The target is a DUF5071 domain-containing protein from Flavobacterium columnare, and the sequence shown may be just one domain of it. The site lies across several helices and their neighboring loops, mixing acidic side chains with aromatic ones.

Target sequence: MNKSNLIPKNKEDVEFIKELELQSIEKVKEVIEELLEWMQDGNWPQASLIANYLKPHLNYFEKEIINVLNTNDDMWKYWIMKSLVLNSNEMPSKKILDKISQICYNPTQDEKESEVDIVAYEILNKYTSLPRSSKSEP

The starting design, a 66-residue minibinder: RFVLDDDDLKWYFTEAAERNPEVREVLAEYGLVGSPDEALAVFKGMSPEDQAKFAKLIRLAVMLAQ

Folding the sequences together gives this model.
Amino acid sequence: MNKSNLIPKNKEDVEFIKELELQSIEKVKEVIEELLEWMQDGNWPQASLIANYLKPHLNYFEKEIINVLNTNDDMWKYWIMKSLVLNSNEMPSKKILDKISQICYNPTQDEKESEVDIVAYEILNKYTSLPRSSKSEP
Amino acid sequence: RFVLDDDDLKWYFTEAAERNPEVREVLAEYGLVGSPDEALAVFKGMSPEDQAKFAKLIRLAVMLAQ
């Protein structure tokens, strides 16, 4: 399988999705990190296409998700959390939820400016039992 | 590694600006108006600090418009 056909070739390429959609998630393990890099700006058409393919398989690429959440790219965190984690068809793993809880309750200033803490709250509200929302209002 | 290249910037100057009033507002704040090539030249003449601040604000404008 030619892995280069599974990722966008440039910012005008949307044809990659036709080949990607034919693959099981196990066959694309080697390109998942690069696919997530194309989600750094959710306004790119590639980002939406990739999100739709990946989101049913959230816990298969838990490590790659955690790696994004550990970066300083707060807008990338926003898109990964909003497009994949919040909209997942399965319960996020404990490692993912623990990291999101850190963001929700102890966000950096940059995470607040990008509203990453707000998305973290929405995720926890959807998938866990939260205390009453007094913390989400600061 | 994500970096705003010339094609990314021109997308913000054209398609993003057409669709998004907040993008147009950020562009006007930084004087990045006119043709895409003229705006690119103005951007490249900005300090690295102003380039980074613009890049953060323009990405945020698009992100939060969703």
């Amino acid at each position: 399988m030619n892995k280069s056909n599974l990722i966008p070739k440039n910012k005008e390429d949307v044809e990659f999705i036709k080949e990607l959609e034919l693959q099981s998630i196990e066959k694309v393990k080697e390109v998942i990190e690069e696919l997530l890099e194309w989600m750094q700006d959710g306004n790119w058409p590639q980002a939406s296409l990739i999100a739709n393919y990946l989101k049913p398989h959230l816990n298969y690429f838990e490590k790659e998700i955690i790696n994004v959440l550990n970066t300083n790219d707060d807008m990338w965190k926003y898109w990964i959390m909003k497009s994949l984690v919040l909209n997942s068809n399965e319960m996020p793993s404990k490692k993912i939820l623990d990291k999101i809880s850190q963001i929700c309750y102890n966000p950096t200033q940059d995470e607040k400016e990008s509203e990453v803490d707000i998305v973290a709250y929405e995720i926890l509200n959807k998938y866990t039992s939260l205390p009453r929302s007094s913390k989400s209002e600061p | 590694r994500f970096v705003l290249d010339d094609d990314d910037l021109k997308w913000y100057f054209t398609e993003a600006a057409e669709r998004n009033p907040e993008v147009r507002e950020v562009l006007a704040e930084y004087g990045l108006v006119g043709s895409p090539d003229e705006a690119l030249a103005v951007f490249k003449g900005m300090s690295p600090e102003d380039q980074a601040k613009f890049a953060k604000l323009i990405r945020l404008a698009v992100m939060l418009a969703q």

All complexes here are modeled, so both structures and binding outcomes are predictions rather than measurements. Each variant is built on, and compared with, the best design so far, called the incumbent.

## Positions 5 and 56

What does Asp5Phe/Lys56Met, replacing two charged binder residues with hydrophobic ones, do to the starting design? Predicted binding is reduced. Neither design settles into a reliable pose, so contacts cannot explain the result, and neither substitution can be singled out.

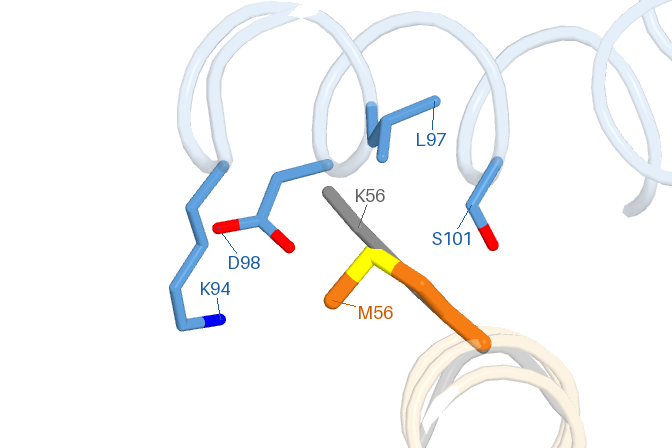
Lys56Met near target Lys94, Leu97, Asp98 and Ser101, with the old binder laid onto the new pose (old side chain gray, new orange, target blue). The close-ups each come from a single predicted structure, whose polar contacts are dashed; the description keeps to bonds found in a majority of the models.

## Positions 2 and 3

How does Phe2Leu/Val3Lys, in the binder's N-terminal loop, fare? The pair is expected to enhance affinity and becomes the incumbent. A defined pose now emerges, with Leu2 against target Trp38 and Trp44, while Lys3 makes no consistent contact. Leucine may fit the tryptophans better than phenylalanine, but the credit belongs to the pair.

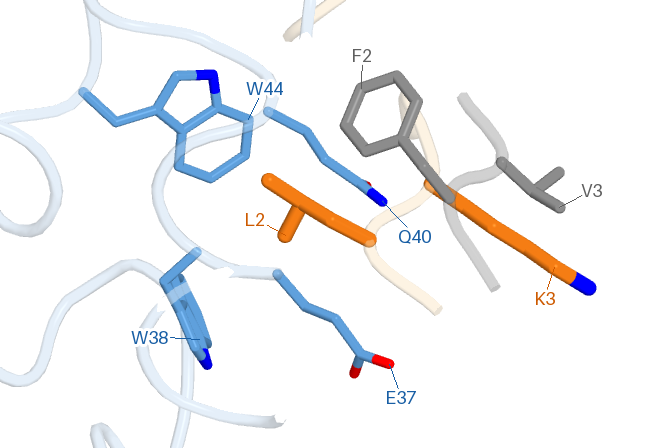
Phe2Leu/Val3Lys with target Glu37, Trp38, Gln40 and Trp44.

## Position 66

What follows from Gln66Phe, at the binder's C-terminus? Predicted binding is greatly reduced. Gln66 rests against target Trp79, which might seem a natural partner for a ring, yet the variant has no dependable pose. This spot may favor a slimmer, polar side chain.

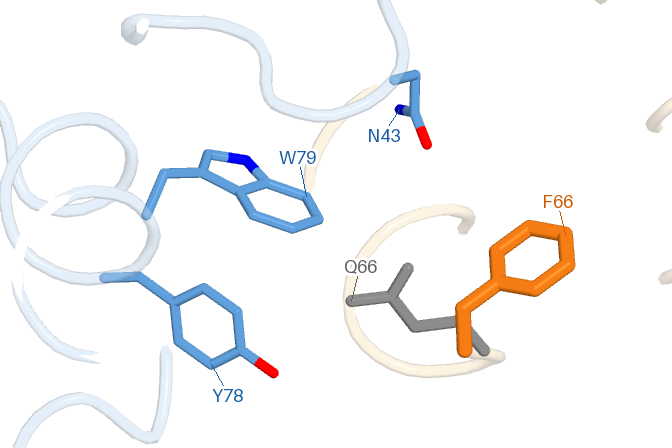
Gln66Phe with target Asn43, Tyr78 and Trp79.

## Position 60

And Leu60Phe, in the binder's fourth helix? The predicted effect is strongly negative. Leu60 lies against target Met75 and Ser114, and with phenylalanine the placement becomes uncertain. A broad, rigid ring probably fits this space poorly.

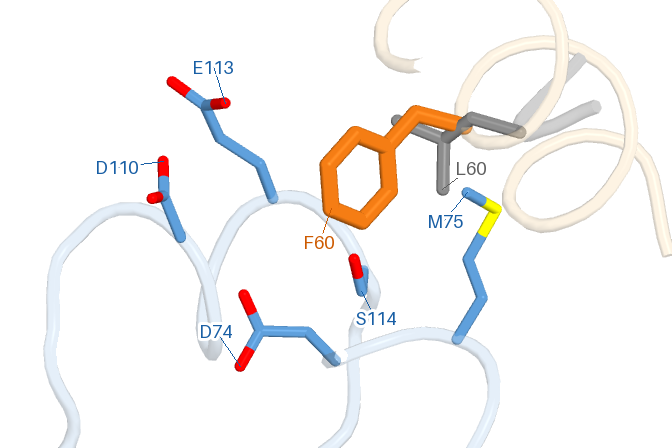
Leu60Phe, laid onto the earlier pose, with target Asp74, Met75, Asp110, Glu113 and Ser114.

## Position 8

How does the first helix respond to Asp8Ser? The substitution is computed to be highly unfavorable. Asp8 forms a salt bridge with target Lys11, which short, neutral serine cannot reproduce. The variant has no reliable pose, suggesting that this charge pair helps anchor the binder.

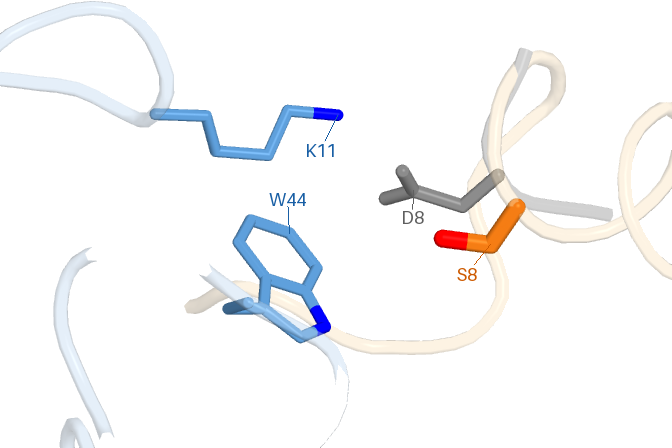
Asp8Ser, laid onto the earlier pose, with target Lys11 and Trp44.

## Position 60 again

What about Leu60Arg? Predicted binding is improved, and the substitution is carried forward. Where leucine only packed, arginine forms salt bridges with target Asp74 and Glu113, lies along Glu113 and Ser114, and hydrogen-bonds to Ser114. Its flexible stem and charged tip apparently suit this acidic patch, outweighing the loss of hydrogen bonds from binder Tyr12 to target Asp41 and Asn43.

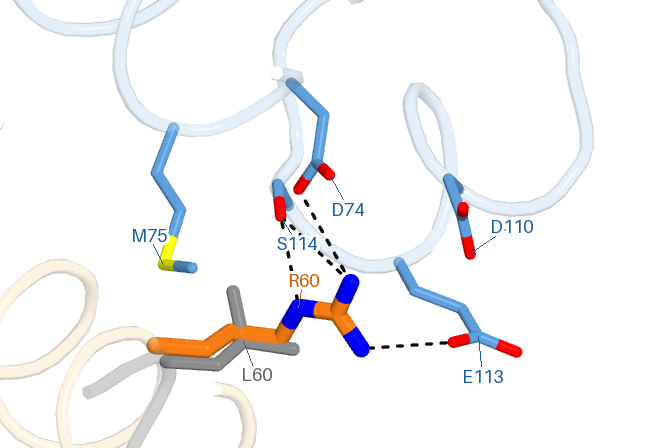
Leu60Arg with target Asp74, Met75, Asp110, Glu113 and Ser114.

## Position 3

Where does Lys3Tyr lead? Predicted binding is essentially unchanged, so Lys3 stays. In the incumbent, this residue hydrogen-bonds to target Lys11 through its backbone, and tyrosine does the same. A main-chain bond can survive a very different side chain.

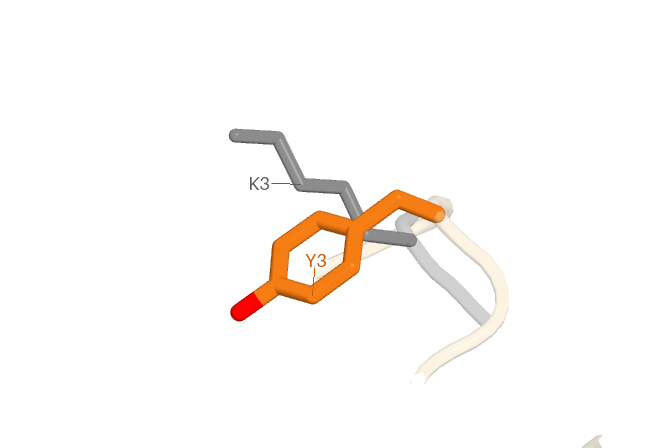
Lys3Tyr, with no target residue near enough to draw.

## Positions 4 and 5

What is the effect of Leu4Glu/Asp5Gln in the same loop? The pair is expected to reduce affinity. Leu4 has no persistent contact, whereas Glu4 sits close to target Glu12, and Gln5 loses the glancing contact of Asp5 with target Lys11. Repulsion between the glutamates is plausible, though either substitution could be responsible.

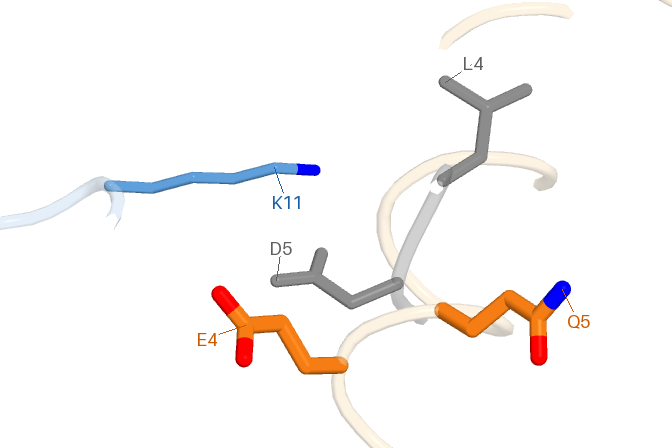
Leu4Glu/Asp5Gln with target Lys11.

## Position 5

What does Asp5His do on its own? The predicted effect is negative. Both side chains only graze target Lys11, so the contacts reveal little. All three variants replacing Asp5 rank lower, which would fit a useful attraction between its negative charge and that lysine, but only this one isolates the position.

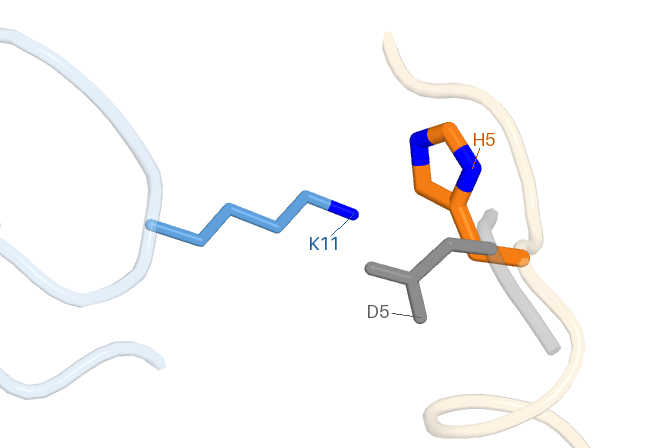
Asp5His with target Lys11.

## Position 64

How does the fourth helix take Leu64Phe? Predicted binding is sharply reduced. Leu64 packs against target Glu115, while the variant cannot be placed with confidence. The larger ring may crowd this part of the interface.

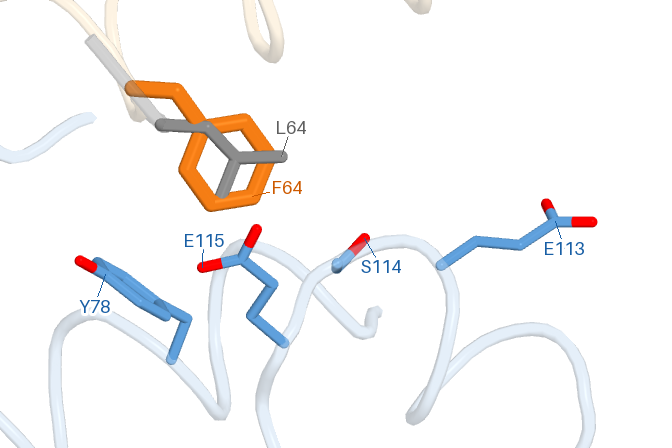
Leu64Phe with target Tyr78, Glu113, Ser114 and Glu115.

## Position 3 again

What comes of exchanging one basic residue for another with Lys3Arg? The substitution is computed to be about neutral, and the incumbent stands. The backbone hydrogen bond to target Lys11 persists, as with tyrosine, so side-chain identity seems to matter little in this pose.

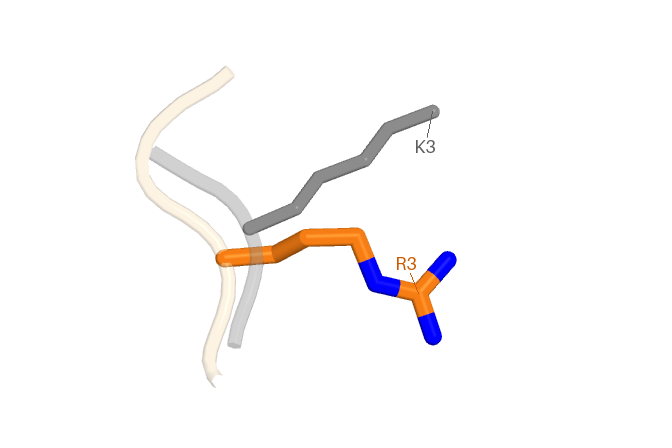
Lys3Arg, with no target residue within drawing range.

## Position 56

What happens when Lys56Glu reverses a charge in the fourth helix? It is expected to reduce affinity greatly. Lys56 forms salt bridges with target Asp74 and Asp110, and the variant has no well-defined pose. Glutamate would face two like charges, so repulsion is the likely cause.

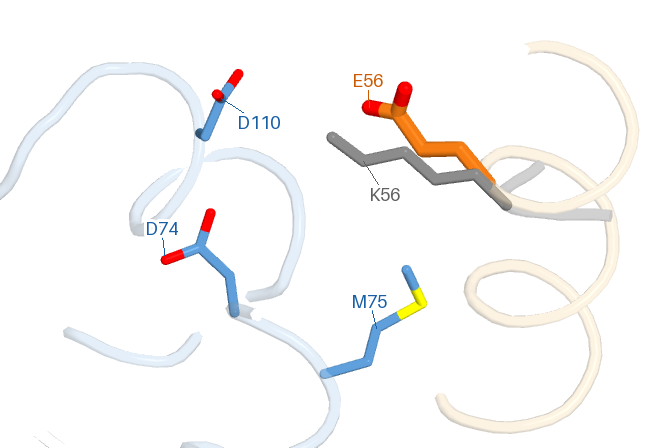
Lys56Glu with target Asp74, Met75 and Asp110.

## Position 56 again

And if the substitution is Lys56Met? Predicted binding is improved, giving a new incumbent. Methionine gives up both salt bridges and packs against target Asp73 and Met75. The position thus seems to reward flexible, nonpolar packing and reject negative charge, without needing a positive one. The earlier variant containing Met56 also carried Phe5 and lacked the substitutions since adopted.

Other contacts shift too. Binder Arg1 gains a backbone hydrogen bond to target Gln40, and Lys3 now lies against Glu37 and Trp38. Binder Arg59 loses its bond to the Gln40 backbone, Arg60 its bridge to Asp74, and Met63 its contact with Ser114.

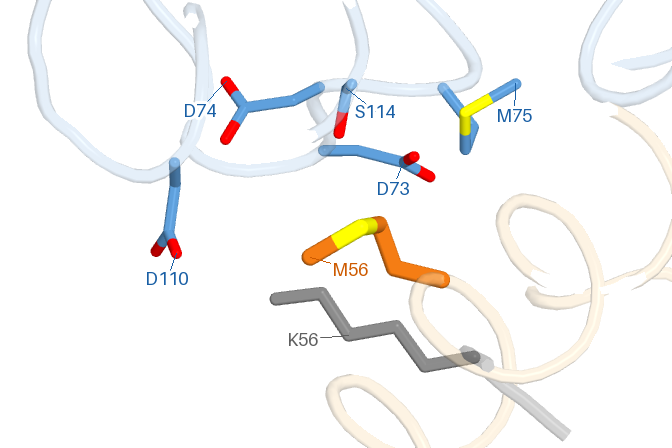
Lys56Met with target Asp73, Asp74, Met75, Asp110 and Ser114.

## Positions 60 and 66

How does Arg60Lys/Gln66Leu compare? The pair is computed to be very unfavorable. In the incumbent, Arg60 packs against target Met75, Glu113 and Ser114, bridging to Glu113 and hydrogen-bonding to Ser114, while Gln66 hydrogen-bonds to Asn43. The variant has no trustworthy pose. Lysine offers fewer hydrogen-bond donors than arginine and leucine's side chain offers none, so either substitution, or both, could be the cause.

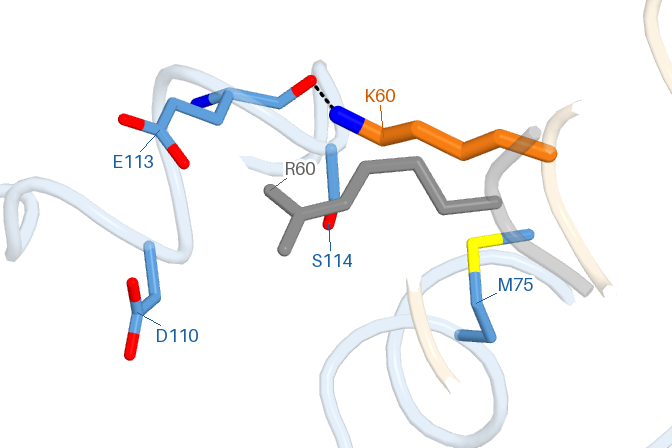
Arg60Lys with target Met75, Asp110, Glu113 and Ser114.

## Position 62

What does Val62Ala, in the fourth helix, bring? The predicted effect is strongly negative. Val62 merely brushes target Asn43, and alanine makes no lasting contact. Elsewhere, binder Arg59 loses its hydrogen bond to target Gln40 and its packing on Trp44, while Lys3 gains contacts with Glu34 and Gln40. These shifts do not clearly explain so large an effect, and valine may instead support the binder's own structure.

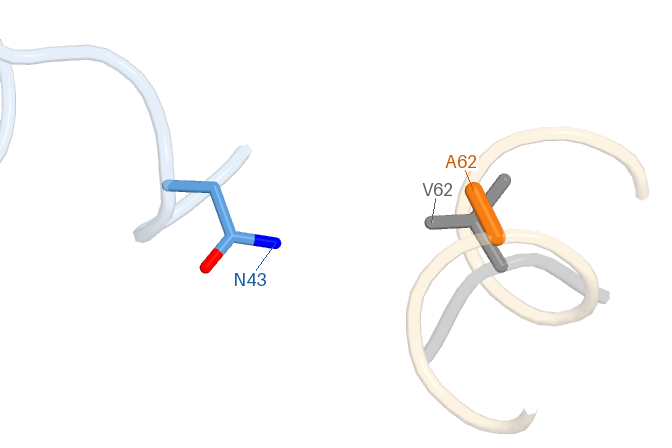
Val62Ala with target Asn43.

## Position 53

What about Lys53Met, in the same helix? Predicted binding is greatly reduced. Lys53 forms a salt bridge with target Asp110, and methionine finds no steady partner. Binder Arg59 also rearranges, leaving target Trp44 and bridging to Asp73. Unlike at position 56, methionine apparently gains no packing to repay the lost charge.

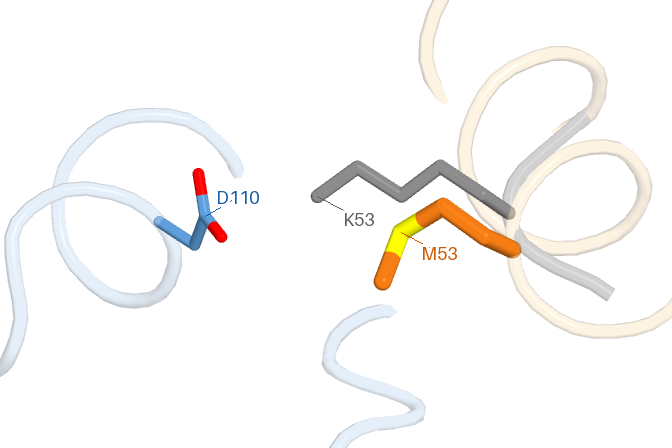
Lys53Met with target Asp110.

## Position 63

What results from Met63Phe, also in the fourth helix? It is expected to enhance affinity and is retained. Met63 packs against target Met75 and Tyr78, and phenylalanine keeps both while adding Trp79 and Glu115. This largely nonpolar, aromatic surface probably suits a broad ring.

Binder Arg1 adds a backbone hydrogen bond to target Glu37, and Gln66 loses its bond to Asn43. Binder Arg59 leaves Trp44, packs against Gln40 and switches its hydrogen bond to that residue's backbone. Since Arg59 also leaves Trp44 in the two preceding variants, that loss alone is unlikely to explain their results.

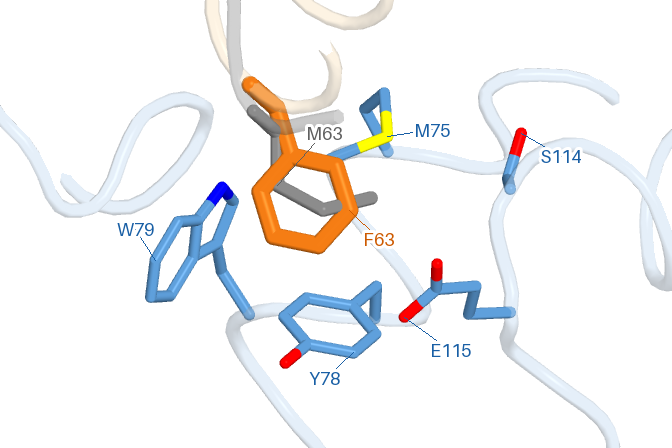
Met63Phe with target Met75, Tyr78, Trp79, Ser114 and Glu115.

## What the target wants

The best design carries Phe2Leu/Val3Lys/Lys56Met/Leu60Arg/Met63Phe. Its predicted binding is greatly improved over the start, and its interface is modeled with confidence.

Final sequence: RLKLDDDDLKWYFTEAAERNPEVREVLAEYGLVGSPDEALAVFKGMSPEDQAKFAMLIRRAVFLAQ

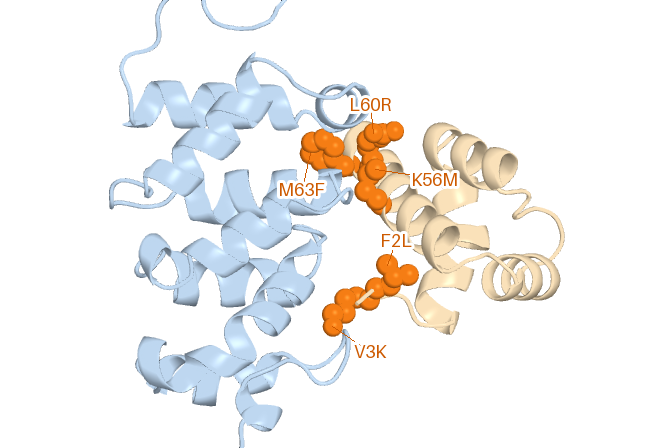
The whole final complex, target pale blue and binder pale orange, with side chains that differ from the start as orange spheres.

The predictions favor a fourth helix combining positive charge with nonpolar packing. Binder Lys53 pairs with target Asp110, Arg59 with Asp73, and Arg60 with Asp110 and Glu113. Flexible Met56 covers target Asp73, Asp74 and Met75, while aromatic Phe63 meets Met75, Tyr78, Trp79 and Glu115.

Near the binder's N-terminus, they favor an acidic Asp8 opposite target Lys11. Binder Arg1 bridges to target Glu34 and Glu37, and Lys3 pairs with Glu37 and lies against Trp38 and Trp44, although position 3 tolerated tyrosine and arginine in an earlier design. Leu2 arrived with the first defined pose but is not among the final contacts.

The predictions argue against negative charge at binder position 56, phenylalanine at 60, 64 or 66, and removing the charge at 8 or 53. They also favor keeping Asp5 and Val62, however slight their contacts appear.